# Interface edits in a minibinder against an archaeal dUTP diphosphatase

## The starting complex

The target was an archaeal dUTP diphosphatase, and the starting design was a helical minibinder of 77 residues. All structures and binding outcomes here were predicted by computer, and none was measured.

Target sequence: MRLKIKIVDKSCPGPRYATEGSVGFDLASRETVVVPPKGYALIPLNVIVKVPKGYALLIFPRSSLFIKKRLLVANSVGVIDEDYCGPDDEVKLIVFNPFDVEITVKKGEYIAQGILVRIERANLVEVEDLGCKNRGGFGSTGGLSHV

Starting binder: SERRRRLIDEAFDLLGRVQDEFLRRGNFLAAARAHNLLLFALATGEDAAFDAFFAEMSRSDDPDVRERARILREELR

Predicted starting complex, target first:
């Protein structure tokens, strides 16, 4: 499959699959960003992507975000739809700094990854009754295993 | 505290290790859950939330991850 991409800043490293077995392609910060203490920041990832119809692009952190930077992603996983591809629709990562000191992400640091996944867009059909027995789940076995 | 800081450092290291494993296995839900449990634990500061995060490490195929998490859960008690 061919994925159309635009690199926003050619002086910054572009997206790449690190190995043949890589699940996702790595994304580098386009800017040096200082994440304030107990705060958040948007990190531009140097790419605009034309996501093909029937797919979504998931944006996950790389392990280096946790291990080297001690940052988290504020919204867990980014989801990039097929229509997020205009000239200003650069992919970004929202990071959270839980500590009382600032944390810096430098231009060119690979901190995120994109994973292209197939999706099925449903035709929603409302019904009055599904005709199914209850399975249970939300706490029915006692604990946080269903969270 | 110094003990709490060490606990948090260990949690970030374990999160990094399981992130790579879960994504490689295509288990995107487990990767997101582990991340969100640590986010919740840091936001609340609650020992129970940290315990839930370390309990999630039992989903790892890596016995070193599981053993480190087991030890850290004991330290919370």
């Amino acid at each position: 499959m061919r994925l159309k991409i635009k690199i926003v800043d050619k002086s910054c490293p572009g997206p790449r699959y690190a190995t043949e077995g890589s699940v996702g392609f790595d994304l580098a910060s386009r800017e040096t960003v200082v994440v304030p203490p107990k705060g958040y920041a948007l990190i531009p990832l140097n790419v605009i992507v034309k996501v093909p119809k029937g797919y979504a692009l998931l944006i996950f952190p790389r392990s280096s975000l946790f291990i080297k930077k001690r940052l988290l992603v504020a919204n867990s996983v980014g989801v990039i739809d097929e229509d997020y591809c205009g000239p200003d629709d650069e992919v970004k990562l929202i990071v959270f700094n839980p500590f009382d000191v600032e944390i810096t992400v430098k231009k060119g640091e690979y901190i995120a990854q994109g994973i292209l996944v197939r999706i099925e867009r449903a035709n929603l059909v409302e019904v009055e009754d599904l005709g199914c027995k209850n399975r249970g789940g939300f706490g029915s076995t006692g604990g946080l295993s269903h969270v | 505290s110094e003990r709490r800081r060490r606990l948090i450092d260990e949690a970030f290291d374990l999160l990094g290790r399981v992130q790579d494993e879960f994504l490689r296995r295509g288990n995107f839900l487990a990767a997101a859950r582990a991340h969100n449990l640590l986010l919740f634990a840091l936001a609340t500061g609650e020992d129970a939330a940290f315990d839930a995060f370390f309990a999630e490490m039992s989903r790892s195929d890596d016995p070193d991850v599981r053993e480190r998490a087991r030890i850290l859960r004991e330290e919370l008690r």

The binder met the target with its first two helices. On helix 1, Ile8, Phe12, Leu15 and Leu23 lay along a hydrophobic stretch of the target that included Phe99, Leu72, Phe66 and Phe60. Binder Asp9 and Asp13 formed salt bridges with target Arg70, while Gln19 and Asp20 hydrogen-bonded to the target's Pro61 backbone and Ser63, respectively. On helix 2, Phe28 rested on the target's strands, His35 and Asn36 hydrogen-bonded to the target's Val73 backbone and Ser76, and Leu39 and Leu42 reached toward target Phe96 and Pro98.

Each round edited the binder and was compared with the parent, the best design up to that point.

## Helix 1 and the binder's periphery

Round 1 introduced Gly16Glu/Leu23Phe, and predicted binding was sharply reduced. The variant could not be placed reliably on the target. In the parent, Gly16 had grazed target Ser63, Phe66 and Ile67, and Leu23 had rested on target Phe60 and Ile115. Either larger side chain may have crowded the interface, but their effects could not be separated.

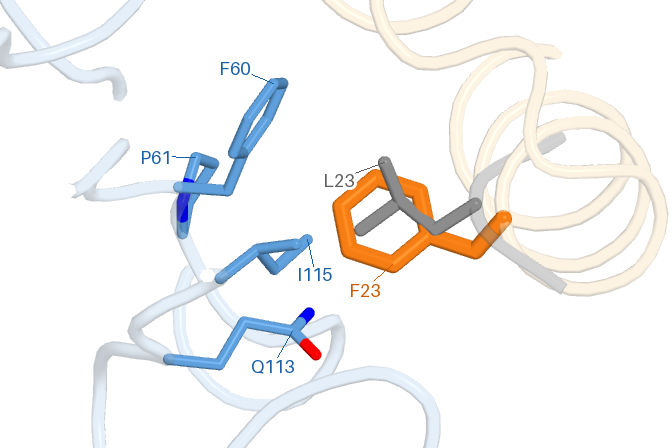
Leu23Phe beside target Phe60, Pro61 and Ile115, with the old side chain in gray, the new one in orange and target residues in blue. Throughout, dashed lines are the polar contacts of just the one model drawn; only those that persist from model to model count as bonds in the text.

Phe12Pro, in round 2, greatly reduced predicted binding. The helix 1 phenylalanine had spanned target Phe66, Arg70, Leu72 and Phe99. Proline reached only Phe66 and Arg70, and the salt bridge from binder Asp9 disappeared. Lost hydrophobic surface was a likely cause, perhaps compounded by proline's tendency to distort a helix.

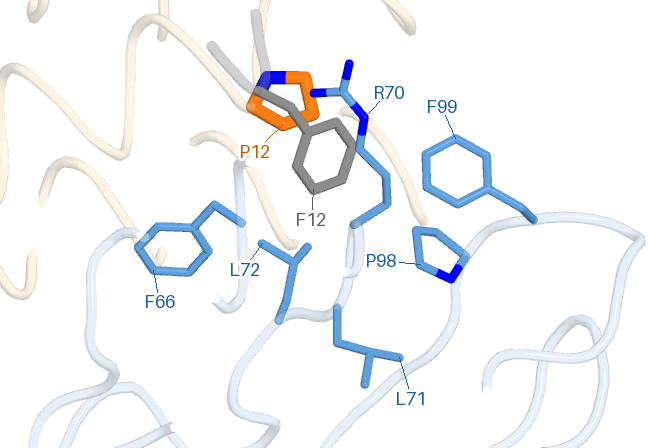
Phe12Pro among target Phe66, Arg70, Leu72 and Phe99.

With Ala55Arg in round 3, predicted binding was essentially unchanged. Neither residue at this helix 3 position engaged the target consistently, which probably explains why the added size and charge were tolerated. The edit was not kept.

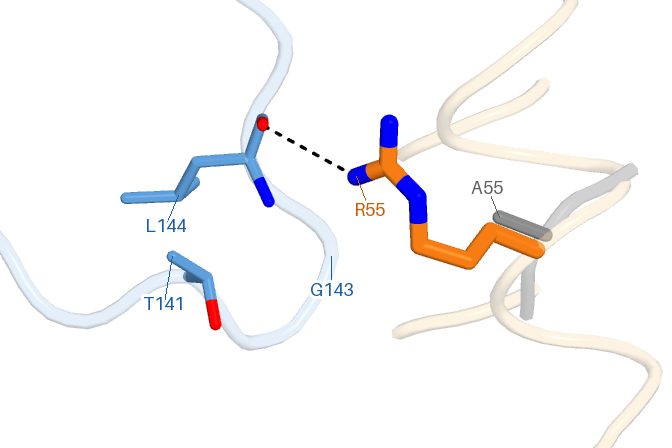
Ala55Arg near target Thr141, Gly143 and Leu144.

Round 4 tested Asp20Gly/Arg33Met and reduced predicted binding. Glycine gave up the hydrogen bond to target Ser63, and methionine on helix 2 did not keep the arginine's contact with target Val147. Either loss could have mattered, as could glycine's low helix propensity. The starting design remained the parent.

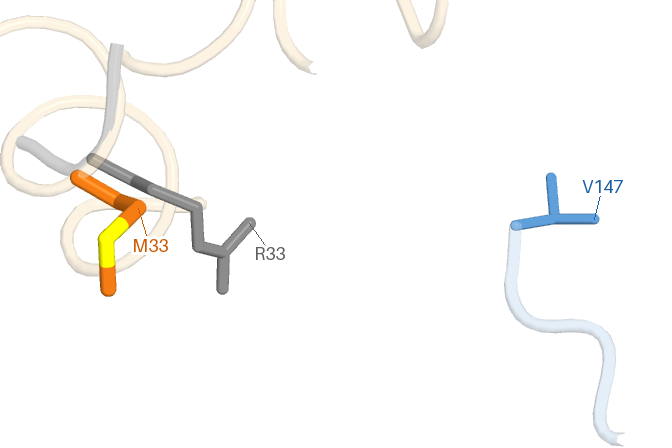
Arg33Met near target Val147.

## The two ends of helix 1

In round 5, Gln19His improved predicted binding. Glutamine had hydrogen-bonded to the backbone of target Pro61 and leaned on target Phe66. Histidine preserved both interactions and also settled against target Phe60 and Pro61. Its flat, polar ring seemed to suit a site offering a backbone partner among hydrophobic rings. This variant became the parent.

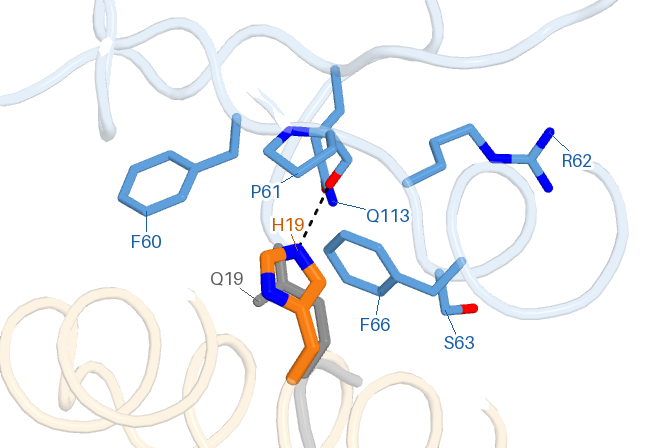
Gln19His among target Phe60, Pro61, Ser63 and Phe66.

Round 6 paired His19Gln/His35Arg, which reduced predicted binding severely and left no dependable bound arrangement. His35, on helix 2, had nestled against target Phe66, Leu72 and Val73 and hydrogen-bonded to the Val73 backbone. Because the starting design had bound in the predictions with Gln19, the collapse pointed to Arg35, whose long, charged side chain probably fitted this site poorly.

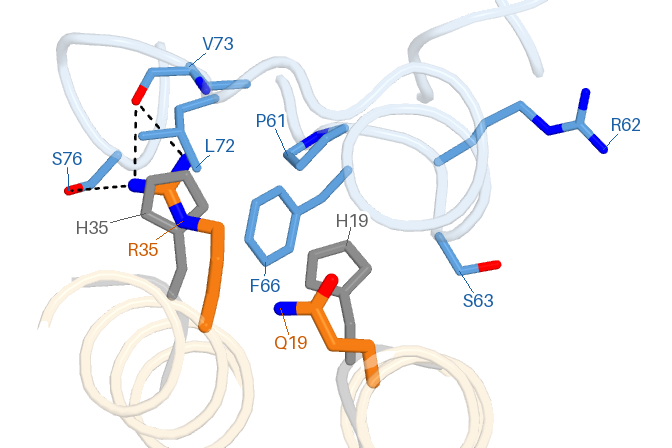
His19Gln/His35Arg with target Pro61, Phe66, Leu72 and Val73.

Arg5Glu left predicted binding about the same in round 7. Neither side chain near the start of helix 1 held a lasting contact with the target, so the charge reversal apparently had little to disturb. A new contact between binder Phe40 and target Val147 brought no evident benefit, and the parent stayed.

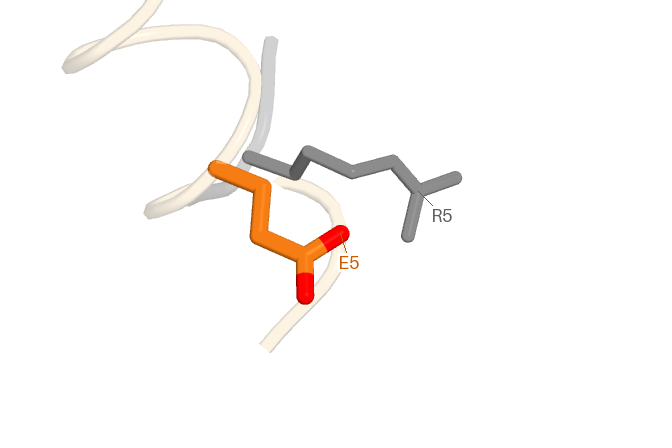
Arg5Glu, with no target residue close enough to be drawn.

Round 8 made the single edit Leu23Tyr, and predicted binding was heavily reduced. Leucine had fitted against target Phe60 and Ile115, whereas the tyrosine variant found no convincing position on the target. The site probably lacked room for an aromatic ring, a reading also consistent with the phenylalanine in round 1.

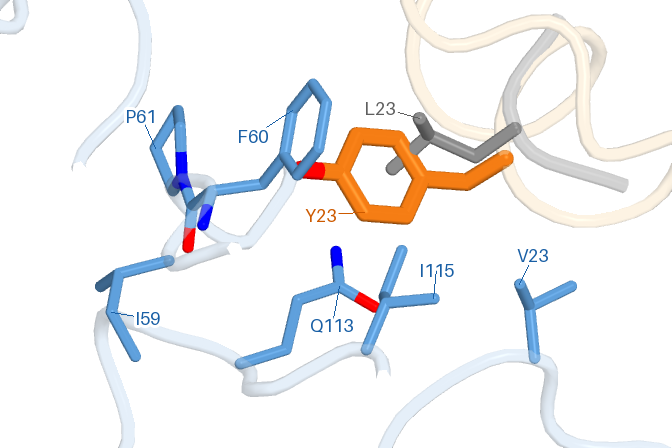
Leu23Tyr laid onto the parent's pose, near target Phe60, Pro61, Gln113 and Ile115.

His19Ser reduced predicted binding in round 9. Serine still touched target Phe66 but lost the contacts with Phe60 and Pro61, including the backbone hydrogen bond. Although its hydroxyl can form such bonds, it was presumably too short to reach.

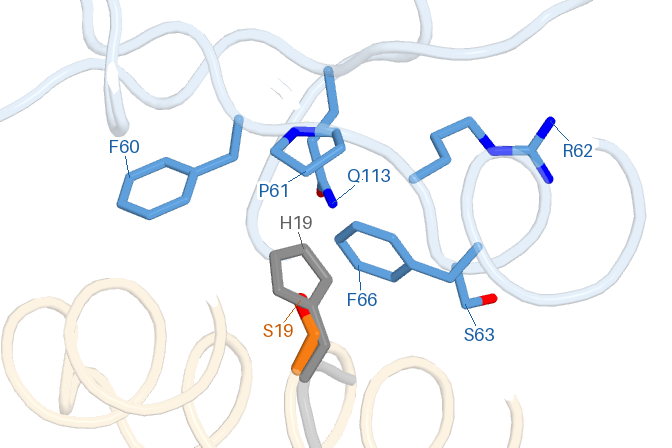
His19Ser among target Phe60, Pro61, Ser63 and Phe66.

Round 10 tried His19Thr, and predicted binding was again reduced. Like serine, threonine retained only target Phe66, and its extra methyl group recovered none of the lost contacts. The series suggested that position 19 needed reach as well as polarity, and His19 stayed in the parent.

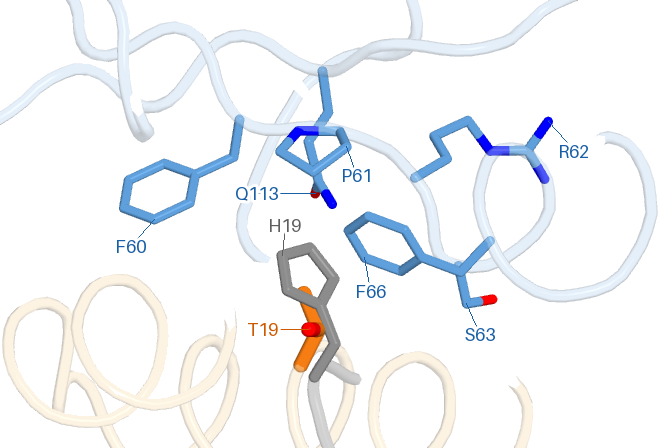
His19Thr among target Phe60, Pro61, Ser63 and Phe66.

## The patch around target Leu72 and the nearby rim

Phe12Thr/Leu39Phe, in round 11, reduced predicted binding by a wide margin. Threonine lost target Leu72 and Phe99, and binder Asp13 no longer formed its salt bridge with target Arg70. On helix 2, Phe39 touched target Leu72 and Phe96 just as leucine had. The contact changes made position 12 the likelier cause, though a cost from Phe39 could not be excluded.

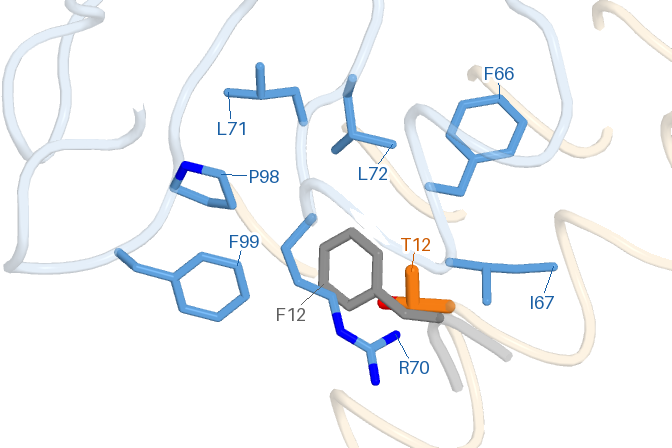
Phe12Thr among target Phe66, Arg70, Leu72 and Phe99.

Round 12 combined Leu42Val/Ala52Arg, and predicted binding improved. Valine on helix 2 kept leucine's contact with target Pro98. On helix 3, alanine had brushed target Leu144, while arginine had no regular partner. Elsewhere, binder Phe12 gained target Leu71 and binder Asp9 lay against target Arg70. The binder may have seated more closely, but neither edit could be credited alone. Both passed into the new parent.

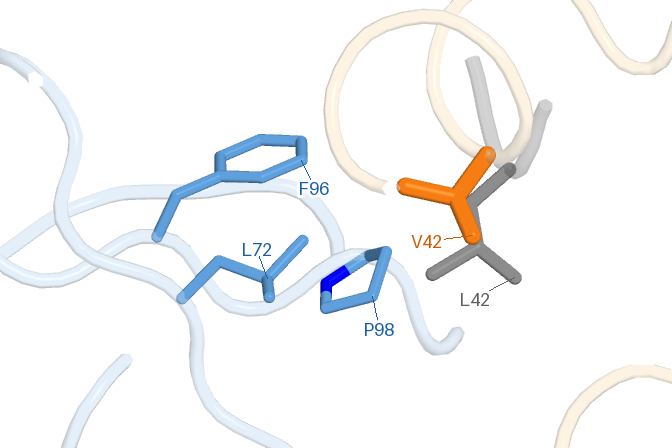
Leu42Val beside target Leu72, Phe96 and Pro98.

In round 13, Leu15Ala reduced predicted binding. Alanine on helix 1 still touched target Phe66, but with less nonpolar surface to cover the ring. The contacts newly made by binder Phe12 and Asp9 were lost. Gains between binder His19 and the target's Pro61 backbone, and between binder Leu38 and target Leu72, evidently did not compensate.

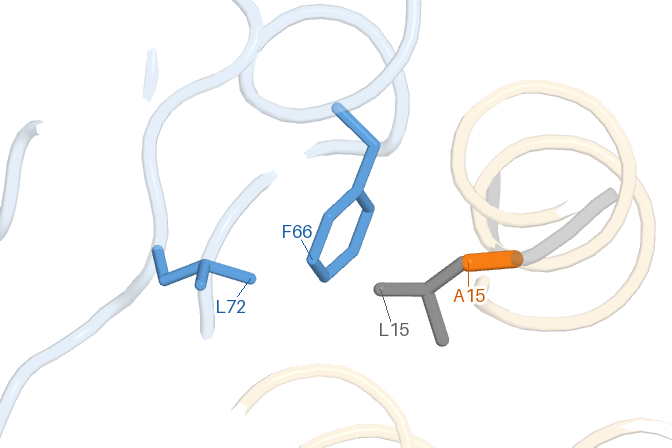
Leu15Ala beside target Phe66 and Leu72.

Predicted binding was largely unchanged by Phe40Tyr/Arg52Lys in round 14. Neither position, on helices 2 and 3, had a persistent target contact before or after. Both edits were also conservative, preserving an aromatic ring and a positive charge. The parent was retained.

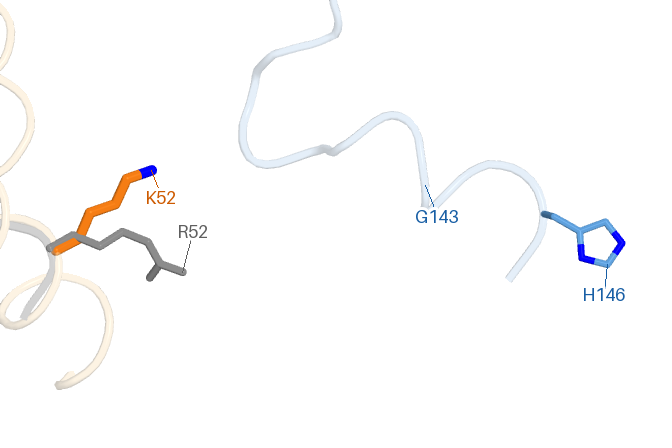
Arg52Lys near target Gly143 and His146.

Round 15 introduced Leu38Glu and strongly reduced predicted binding. Leucine on helix 2 had only skimmed target Leu72, yet with glutamate the complex could no longer be modelled with confidence. That light contact alone did not explain the loss. A carboxylate may have been costly to bury beside the hydrophobic patch, or may have disturbed the binder's own core.

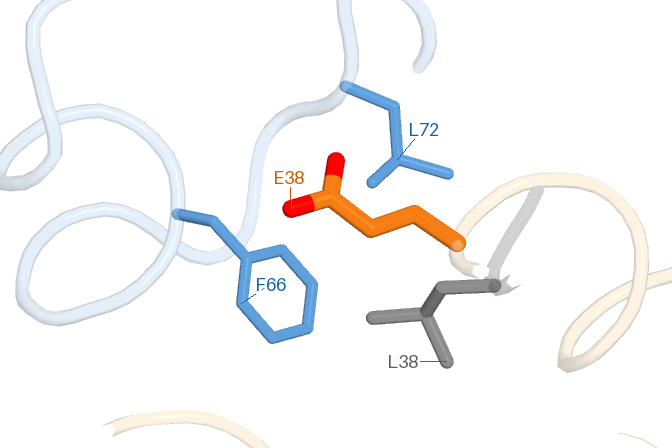
Leu38Glu beside target Phe66 and Leu72.

Phe12Ala, in round 16, reduced predicted binding drastically. In this parent the ring touched target Phe66, Arg70, Leu71, Leu72, Pro98 and Phe99, of which alanine kept only Arg70. Since alanine favors helices, the result suggested that the missing ring was enough to account for the large losses with proline and threonine as well.

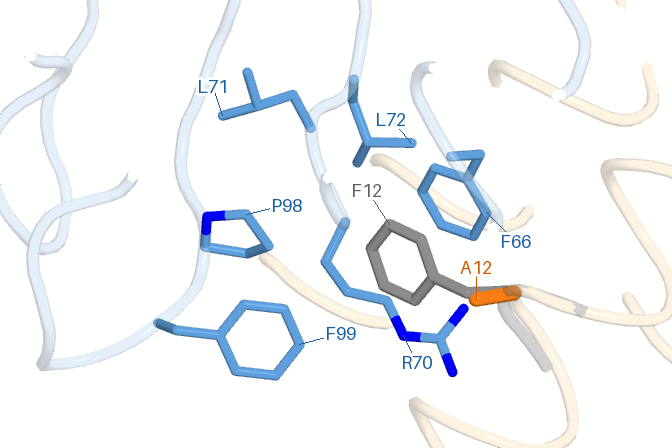
Phe12Ala among target Phe66, Arg70, Leu71, Leu72, Pro98 and Phe99.

## Helix 2 against the target's strands

With Phe28Leu in round 17, predicted binding improved. Phenylalanine had touched target Val23, Leu58, Phe60, Ile115 and Val117, whereas leucine touched only Ile115, so local contacts did not explain the gain. Binder His19 lost target Phe60 but gained Ser63 and regained its hydrogen bond to the Pro61 backbone, and binder Leu38 met target Leu72. A smaller but still nonpolar residue may have let the helices settle more favorably. The variant became the parent.

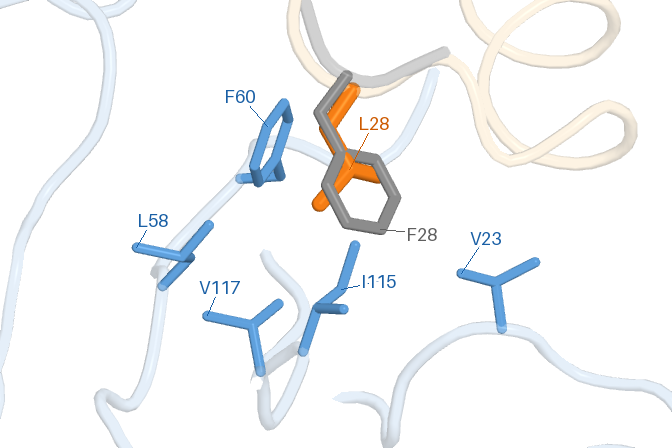
Phe28Leu against target Val23, Leu58, Phe60, Ile115 and Val117.

Round 18 tested Leu28Asp, and predicted binding was steeply reduced. Leucine had rested on target Ile115, but the aspartate variant had no trustworthy placement. The hydrophobic strand surface probably could not offset the cost of stripping water from a carboxylate. Leu28 was kept.

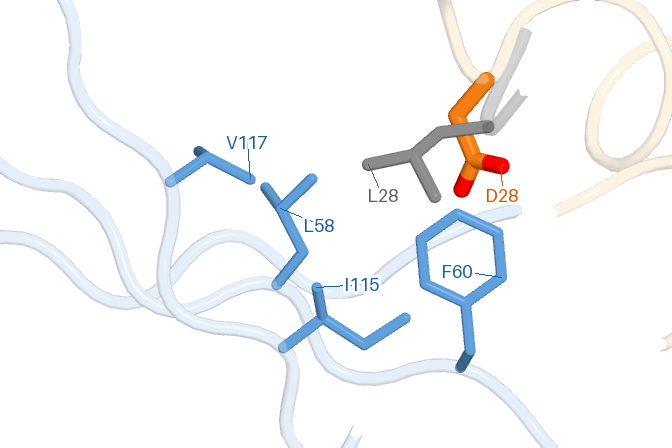
Leu28Asp laid onto the parent's pose, near target Leu58, Phe60, Ile115 and Val117.

## The resulting interface

The best design came from round 17 and carried Gln19His/Phe28Leu/Leu42Val/Ala52Arg. Its predicted binding was greatly improved over the start, and its interface was modelled with confidence.

Final binder: SERRRRLIDEAFDLLGRVHDEFLRRGNLLAAARAHNLLLFAVATGEDAAFDRFFAEMSRSDDPDVRERARILREELR

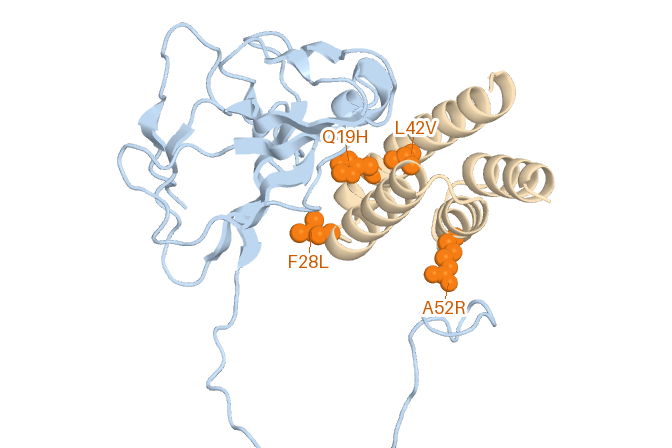
The final complex, with the target in pale blue, the binder in pale orange and side chains that differ from the start as orange spheres.

On this target, the predictions favored hydrophobic side chains of well-matched size, supported by hydrogen bonds to exposed backbone. Binder position 12 called for a large ring spanning target Phe66, Leu72 and Phe99. Leucine was preferred at position 15 over target Phe66, at 23 against Phe60, at 28 on Ile115 and at 38 beside Leu72. Histidine suited binder positions 19 and 35, where it combined ring contacts with hydrogen bonds to the target's Pro61 and Val73 backbone.

Other features had weaker support. Binder Val42, beside target Pro98, was favored only in combination with Arg52. The bond from binder Asp20 to target Ser63 was tested only in a paired edit, and the salt bridges to target Arg70 were never edited directly. Binder positions 5 and 55 accepted changes in charge with little effect.

The predictions argued against small residues at binder positions 12 and 15, short polar ones at 19, an aromatic ring at 23, acidic residues at 28 and 38, and probably arginine at 35. They favored a nonpolar side chain that fitted its site, even where a larger one touched more of the target.